The target is a sortase family protein from an unclassified member of the Parcubacteria group, and the sequence used here may cover just one of its domains. Its binding site is made mostly of loops, with a few helical residues alongside.

Target sequence: MAASALAPIVSELPTKIEIPDISLAAVIVNPTTTDIPSLDEKLLKGVVRYPTSAKLGEDGNVVLFGHSSYLPVVKNQAYKTFNGIQKLAMGDVVTVYSSATAYTYRVRSVVEEKADDNTAIPLSVAGKVLTLVTCNSFGQKTDRFVVVADFVESHSVST

The starting design is a 64-residue minibinder: MISEEKREELRNMFREIMGKAEHVRDVFLEVMKNGSEKITRHLINLLDHLIDMLETFIKVLEKL

Computed backbone of the complex, before any changes:
């Protein structure tokens, strides 16, 4: 049986994330520098893939940052892009899209990290992993939610 | 009488606002060292956000 030979190895930039269980949908931007003011500016446009983290289809960790806010109202909805990821549970579905392909992940863990206990998010890991992080600024340690999910499958999307 | 749940909501909002104010201070200090157009624009955006957060929090407090 040669089913696995049908799937070429791909490396694609993510463009969109959807998590229906919490009604989350957002565009993803892919900055190429780690300059903190530039990264923070990109957070105002949607979800940020950390430069040098894995792309879709690669082994490693696709690391995505988004704002969340406890305030009931915000002028820019990008400040609430990742609102609700703390409500995810093991096995919940997260879908990340490239222009042509949907990548399905299932949640492994959800943790709250206090500002004093923030740990580095590993960029290189065994397997195909997705990590979602709430973030106020790349230059500050704040309380944050960290969701880790494992790759399940991918498939082409029709245009 | 403010419930403990509402008190925790207010604490979270206030902590978020104070975190933004600290971020503003840190970027202001960088502007004083560097003064680039890019970093100054970043400071302005952070101040605009802090103002919005403060205005929102005032409205939350007015409804207590």
């Amino acid at each position: 049986m040669a089913a696995s030979a049908l799937a070429p190895i791909v490396s694609e930039l993510p463009t969109k994330i959807e998590i229906p269980d919490i009604s989350l949908a957002a565009v993803i931007v892919n900055p190429t520098t780690t300059d903190i003011p530039s990264l923070d500016e990109k957070l105002l446009k949607g979800v940020v893939r950390y430069p040098t983290s894995a792309k879709l289809g690669e082994d490693g960790n696709v690391v995505l940052f988004g704002h969340s806010s406890y305030l009931p109202v915000v002028k820019n909805q990008a400040y609430k892009t990742f609102n609700g990821i703390q409500k995810l549970a093991m096995g919940d579905v997260v879908t990340v899209y490239s222009s042509a392909t949907a990548y399905t992940y299932r949640v492994r863990s959800v943790v709250e990290e206090k500002a004093d206990d923030n740990t580095a998010i590993p960029l290189s890991v065994a397997g195909k992993v997705l990590t979602l992080v709430t973030c106020n600024s790349f230059g500050q340690k704040t309380d944050r939610f960290v969701v880790v999910a494992d790759f399940v499958e991918s498939h082409s999307v029709s245009t | 009488m403010i419930s403990e749940e509402k008190r925790e909501e207010l604490r979270n909002m206030f902590r978020e606002i104070m975190g933004k104010a600290e971020h503003v201070r840190d970027v202001f200090l960088e502007v004083m060292k560097n003064g680039s157009e890019k970093i100054t624009r970043h400071l302005i955006n952070l101040l605009d956000h802090l103002i919005d957060m403060l205005e929102t929090f005032i409205k939350v407090l007015e409804k207590l």

The site includes the target's loop from Ser68 to Asn76, loop residues Asn136, Ser137, Gln140 and Asp143, and helical residues Asp40, Glu41, Leu44 and Tyr79. The binder meets it with two helices. Each step makes substitutions in the binder and compares the result with the parent, the best design so far. All structures and outcomes here are predictions from a structural model, plausible but not checked by experiment.

## Step 1: positions 8, 41 and 45

With p.Glu8Lys, p.Arg41Lys and p.Asn45Met, the design scores above the starting one and becomes the parent. Binder positions 8 and 41 have no steady target contact before or after. Neither did Asn45 on the second helix, but its replacement lies against target Asp40 and Leu44. A flexible, nonpolar methionine plausibly suits that leucine, although its contribution is not isolated. Binder Glu55 also gains a salt bridge to target Lys75.

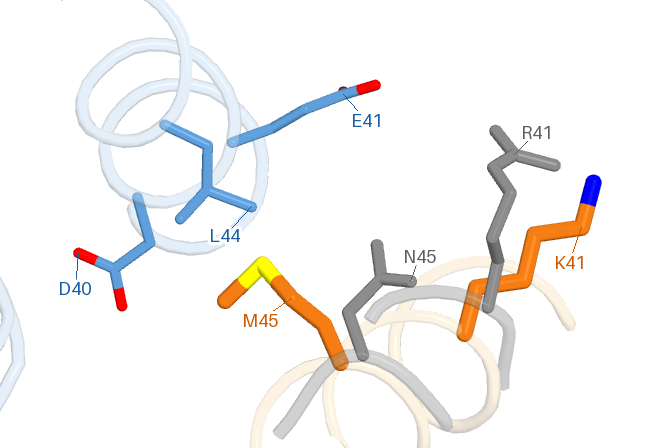
Binder p.Asn45Met and p.Arg41Lys, with old side chains in gray, new ones in orange, and target Asp40, Glu41 and Leu44 in blue. Only one of the repeated predictions is pictured each time, with dashes for its possible hydrogen bonds; the description keeps to bonds found in a majority of the models.

## Step 2: positions 13, 15, 23 and 38

The combination of p.Met13Leu, p.Arg15Tyr, p.His23Ser and p.Lys38Met scores far below the parent, with no reliable placement on the target. In the parent, binder Met13 covers target Tyr70, Leu71 and Pro72, and His23 hydrogen-bonds to target Ser137. Binder Arg15 and Lys38 pair with target Asp143 and Asp35, respectively. Neutral replacements cannot make those salt bridges, but any of the four changes could be responsible.

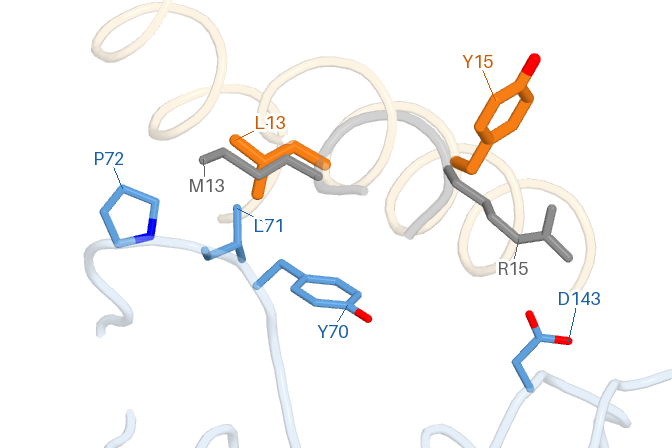
Binder p.Met13Leu and p.Arg15Tyr with target Tyr70, Leu71, Pro72 and Asp143.

## Step 3: positions 16 and 23

Pairing p.Glu16Leu with p.His23Ser gives a design that scores far below the parent and cannot be docked with confidence. Binder Glu16, on the first helix, normally hydrogen-bonds to target Ser69 and the backbone of Tyr70. A leucine side chain can do neither, while the short serine at 23 may fall short of target Ser137 and Gln140.

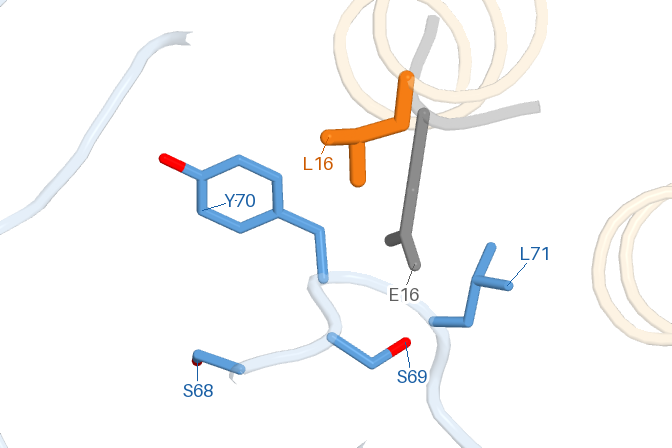
Binder p.Glu16Leu with target Ser68, Ser69, Tyr70 and Leu71.

## Step 4: positions 12, 15 and 45

After p.Asn12Leu, p.Arg15Lys and p.Met45Arg, the design scores about level with the parent, which stays. Binder Leu12 rests on target Tyr70 as asparagine did, and Lys15 preserves the salt bridge to target Asp143. Binder Arg45 trades methionine's packing for a salt bridge with target Glu41, so this position seems to accept either kind of contact.

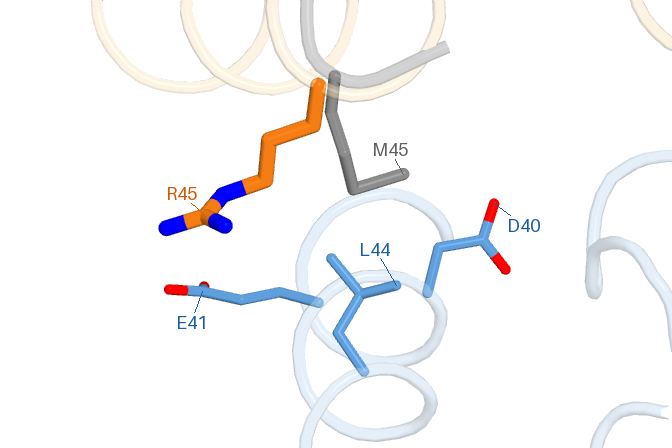
Binder p.Met45Arg with target Asp40, Glu41 and Leu44.

## Step 5: positions 15, 49, 52 and 53

A variant carrying p.Arg15Met, p.His49Leu, p.Asp52Glu and p.Met53Ala scores far below the parent. Binder Leu49 still meets target Tyr79, and Glu52 keeps the contacts with target Lys75. However, binder Met15 gives up the salt bridge to target Asp143, and the small Ala53 only grazes target Leu71. Binder Glu55 also loses target Lys75, so the cost may be spread over both helices.

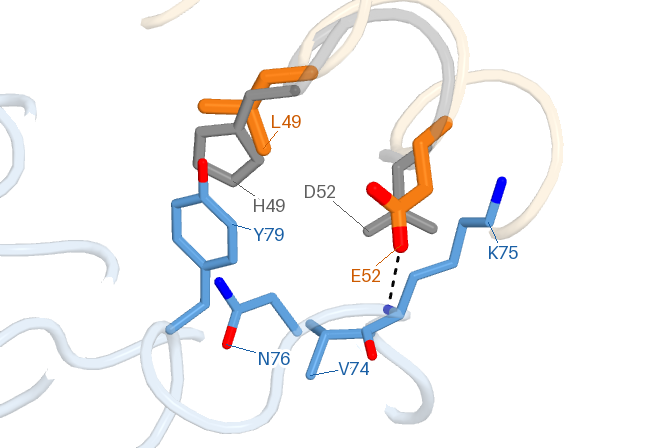
Binder p.Asp52Glu and p.His49Leu with target Val74, Lys75, Asn76 and Tyr79.

## Step 6: positions 15, 19 and 55

Together, p.Arg15Tyr, p.Gly19Ala and p.Glu55Val score far below the parent and leave the binder's position uncertain. The charges that paired with target Asp143 and Lys75 are both gone. Binder Gly19 had hydrogen-bonded through its backbone to target Gln140, and even alanine's methyl group might crowd so close an approach.

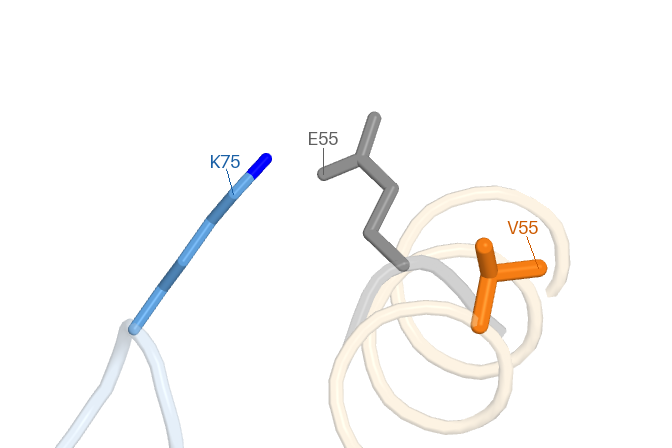
Binder p.Glu55Val beside target Lys75, with the variant laid onto the parent's pose.

## Step 7: positions 23 and 43

The design with p.His23Tyr and p.Leu43Asn scores above the parent, and both substitutions are carried forward. Binder Tyr23 keeps histidine's hydrogen bond to target Ser137 and packs more broadly, over Ser137, Gly139 and Gln140. Position 43 makes no steady target contact in either form, so the larger ring is the likelier explanation, though it is not tested alone. Binder Lys20 gains a hydrogen bond to target Asn136, while binder Lys38 loses its target contacts.

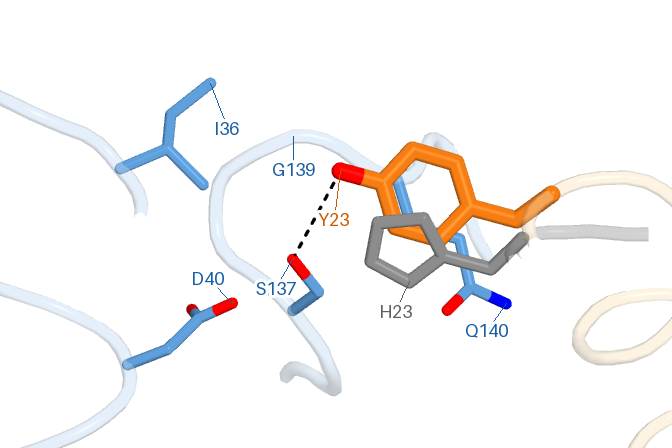
Binder p.His23Tyr with target Asp40, Ser137, Gly139 and Gln140.

## Step 8: positions 17, 20, 23 and 52

Introducing p.Ile17Tyr, p.Lys20Phe, p.Tyr23Arg and p.Asp52Ala yields a design that scores far below the parent, without a dependable pose. Binder position 23 loses its ring, and positions 20 and 52 lose polar groups that could bond to target Asn136 and the Lys75 backbone. Binder Ile17 only skimmed target Leu71, and a tyrosine may not fit there. These possible causes cannot be separated.

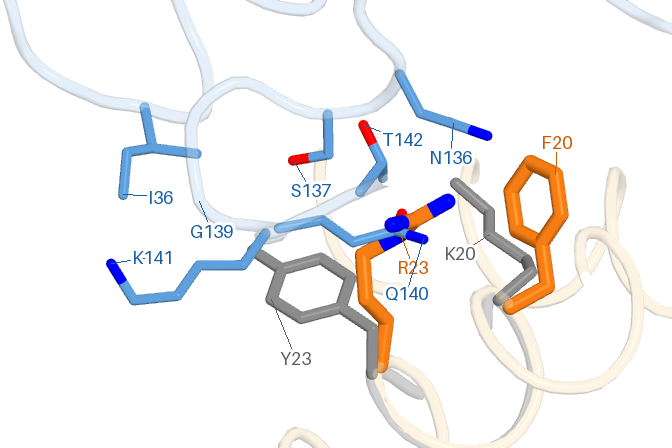
Binder p.Tyr23Arg and p.Lys20Phe near target Asn136, Ser137, Gly139 and Gln140, with the variant laid onto the parent's pose.

## Step 9: positions 12, 23, 49 and 60

The set p.Asn12Met, p.Tyr23Gln, p.His49Phe and p.Val60Ile scores far below the parent. Binder positions 12, 49 and 60 keep their respective target partners, Tyr70, Tyr79 and Pro72. Binder Gln23 hydrogen-bonds to target Asp40 and still touches Ser137, but leaves Gly139 and Gln140, and the whole binder shifts. This suggests that a hydrogen bond alone may not replace the ring's broad surface.

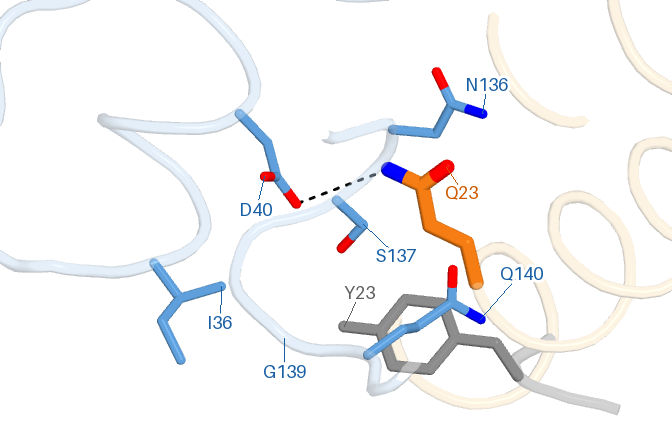
Binder p.Tyr23Gln with target Asp40, Ser137, Gly139 and Gln140.

## Step 10: positions 13 and 15

With p.Met13Asp and p.Arg15Ile, the design scores far below the parent, and no convincing complex emerges. Aspartate brings a charge to the largely nonpolar patch of target Tyr70, Leu71 and Pro72, where shedding its water would be costly. Isoleucine removes a positive charge that sat near target Lys114, but with it the salt bridge to target Asp143.

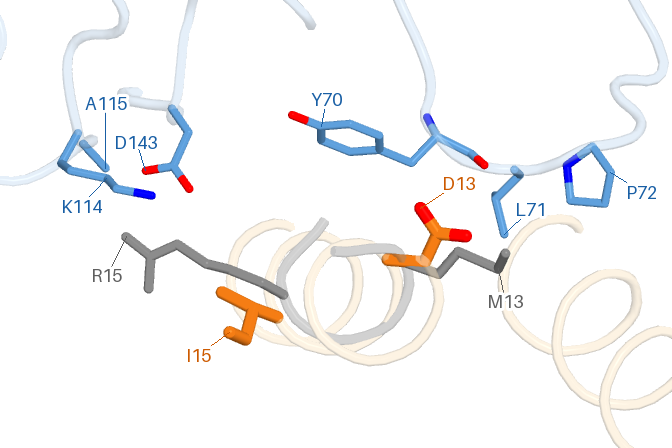
Binder p.Met13Asp and p.Arg15Ile near target Tyr70, Leu71, Pro72, Lys114 and Asp143, with the variant laid onto the parent's pose.

## Step 11: positions 16, 19, 20 and 52

Combining p.Glu16Lys, p.Gly19Ala, p.Lys20Met and p.Asp52Glu produces a variant that scores far below the parent and has no well-defined pose. Lysine at binder position 16 cannot accept hydrogen bonds as glutamate can, which probably matters at target Ser69 and Tyr70. The other changes disturb the binder's links to target Gln140, Asn136 and Lys75, and may contribute too.

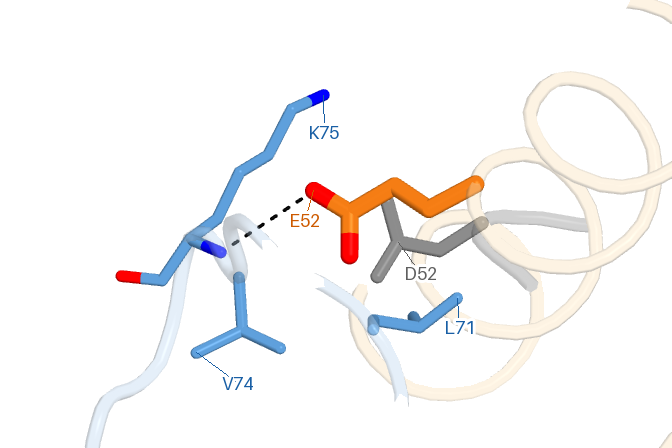
Binder p.Asp52Glu with target Leu71, Val74 and Lys75.

## Step 12: positions 16, 45 and 46

The substitutions p.Glu16Tyr, p.Met45Phe and p.Leu46Tyr score far below the parent. Binder Tyr16 packs along target Ser69, Tyr70 and Leu71 and bonds to the Ser68 backbone, but glutamate's hydrogen bonds are gone. Binder Phe45 stays on target Leu44, while Tyr46 bonds to target Asp40 and binder His42 loses that partner. The added aromatic bulk apparently does not make up for the original polar contacts.

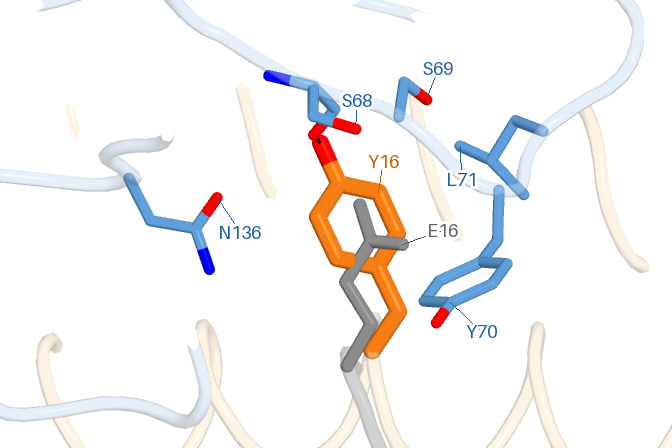
Binder p.Glu16Tyr with target Ser68, Ser69, Tyr70 and Leu71.

## Step 13: positions 5, 12, 15 and 20

Carrying p.Glu5Lys, p.Asn12Leu, p.Arg15Lys and p.Lys20Thr, the design scores above the parent and takes its place. Binder position 5 has no steady target contact either way, and Leu12 offers target Tyr70 a nonpolar partner. Binder Lys15 retains the salt bridge to target Asp143 without arginine's close approach to the like-charged target Lys114. Binder Thr20 gives up lysine's bond to target Asn136.

Nearby, binder Tyr23 leaves target Gly139 and Gln140 and bonds to Asp40, while binder His42 settles against target Glu41 and Leu44. The same changes at 12 and 15 were part of the level result in step 4, so the gain may depend on their context.

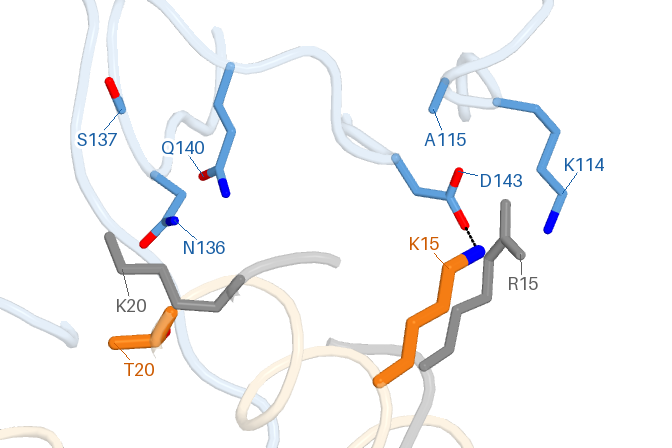
Binder p.Arg15Lys and p.Lys20Thr with target Lys114, Asn136, Ser137, Gln140 and Asp143.

## Step 14: positions 12, 20 and 49

A design with p.Leu12Phe, p.Thr20Val and p.His49Asn scores far below the parent. Binder Phe12 remains on target Tyr70, Val20 loses only a marginal contact with target Asn136, and Asn49 adds a hydrogen bond to target Tyr79. These local changes do not explain so large a drop, although binder Tyr23 and His42 do lose their respective contacts with target Asp40 and Leu44.

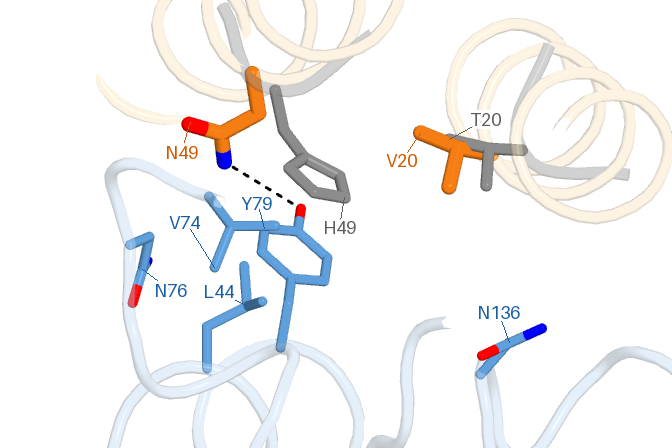
Binder p.His49Asn and p.Thr20Val with target Leu44, Asn76, Tyr79 and Asn136.

## Step 15: positions 15 and 17

The pair p.Lys15Gln and p.Ile17Ala scores far below the parent. Glutamine is polar but uncharged, and binder position 15 no longer holds target Asp143. Binder Ala17 loses isoleucine's slight contact with target Leu71 and might also weaken the binder's own packing. The missing salt bridge fits the earlier neutral replacements at 15, though none was made alone.

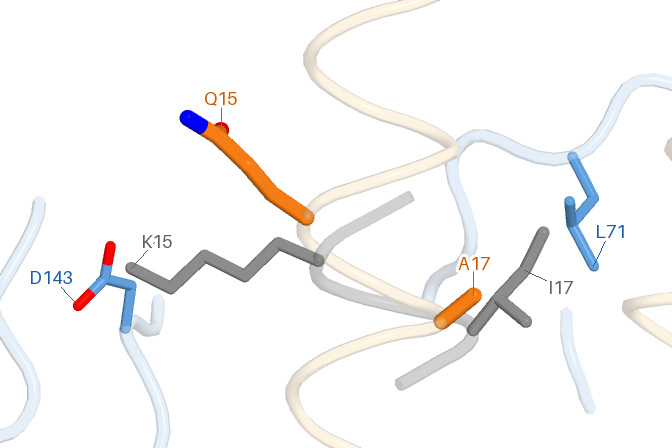
Binder p.Lys15Gln and p.Ile17Ala with target Leu71 and Asp143.

## Step 16: positions 16, 22 and 56

With p.Glu16Asp, p.Glu22His and p.Thr56Val, the variant scores below the parent. Binder Asp16 keeps the hydrogen bonds to target Ser69 and Tyr70, but packs against Leu71 instead of Ser69. Binder position 22 stays at the fringe of target Gln140, and Val56 adds target Val73 to its contacts with Leu71 and Pro72. Keeping the carboxylate may be why this drop is milder than with other changes at 16, but the contacts leave its cause unclear.

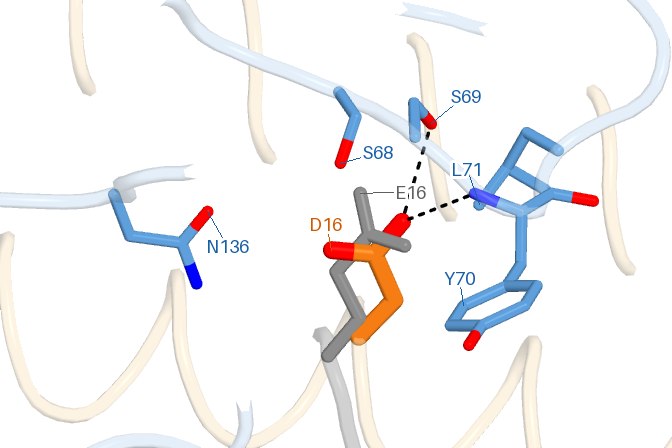
Binder p.Glu16Asp with target Ser68, Ser69, Tyr70 and Leu71.

## Step 17: positions 56 and 60

Making p.Thr56Ile and p.Val60Tyr gives a design that scores below the parent. Binder Ile56 reaches target Val73 as well as Leu71 and Pro72, and Tyr60 sits on target Pro72 as valine did. Binder Asp52, however, loses its hydrogen bond to the target Lys75 backbone, and binder His42 leaves target Glu41 and Leu44. The larger side chains may alter how the second helix sits.

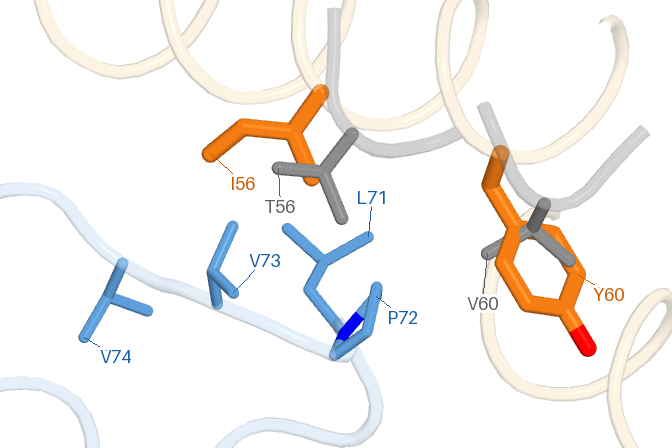
Binder p.Thr56Ile and p.Val60Tyr with target Leu71, Pro72, Val73 and Val74.

## Step 18: positions 30, 40 and 49

The variant with p.Glu30Lys, p.Thr40Ile and p.His49Arg scores on a par with the parent, which is kept. Binder positions 30 and 40 make no steady target contact before or after. Binder Arg49 stays against target Tyr79 and is long enough to hydrogen-bond to target Ser69. Binder Tyr23 regains contacts around target Ser137 while His42 loses target Glu41 and Leu44, so gains and losses may cancel.

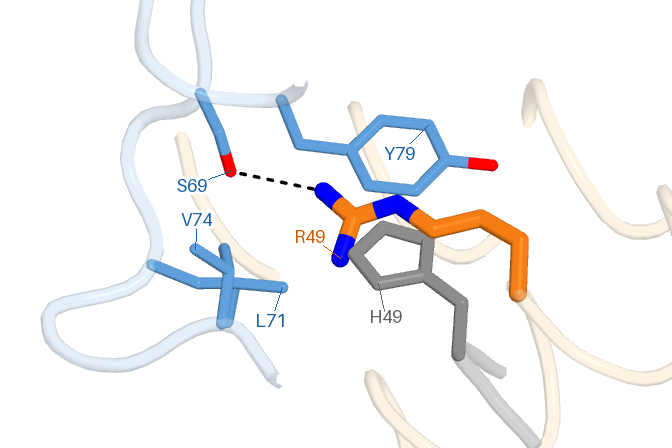
Binder p.His49Arg with target Ser69, Leu71, Val74 and Tyr79.

## The final design

The best design overall comes from step 13 and includes the substitutions of steps 1 and 7. It scores far above the starting design, and its interface is predicted with confidence.

Final sequence: MISEKKRKELRLMFKEIMGTAEYVRDVFLEVMKNGSEKITKHNIMLLDHLIDMLETFIKVLEKL

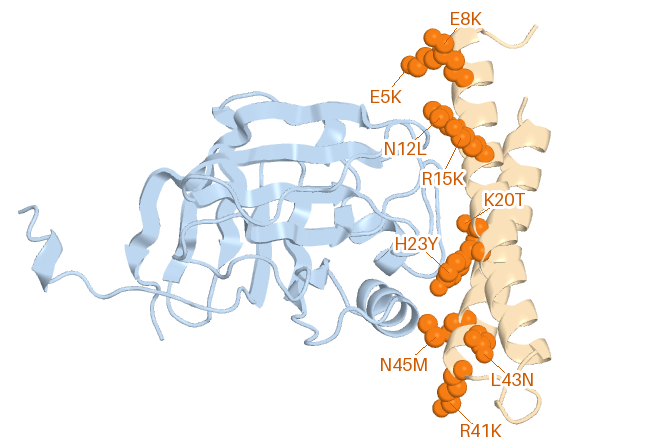
The final complex, with the target in pale blue, the binder in pale orange, and side chains that differ from the start as orange spheres.

## What the target wants

Because substitutions came in groups, these preferences are inferences. The predictions favor nonpolar cover for target Tyr70, Leu71 and Pro72, supplied by binder Leu12, Met13, Met53 and Val60, with a modest threonine at 56. Beside this patch they favor polar anchors: binder Glu16 for target Ser69 and the Tyr70 backbone, a positive side chain at binder 15 for target Asp143, and binder Asp52 for the target Lys75 backbone.

They also favor glycine at binder 19, close to target Gln140, and tyrosine at 23, offering both a ring and a hydroxyl to target Ser137 and Asp40. Binder His42 rests on target Glu41 and Leu44, and histidine or arginine at binder 49 suits target Tyr79.

The changes to avoid, on these predictions, are neutralizing binder position 15, replacing Glu16, putting a charge at 13, shrinking 53, removing the ring at 23, and enlarging 19, 56 or 60. Extra contacts are not expected to strengthen binding when they displace the existing anchors.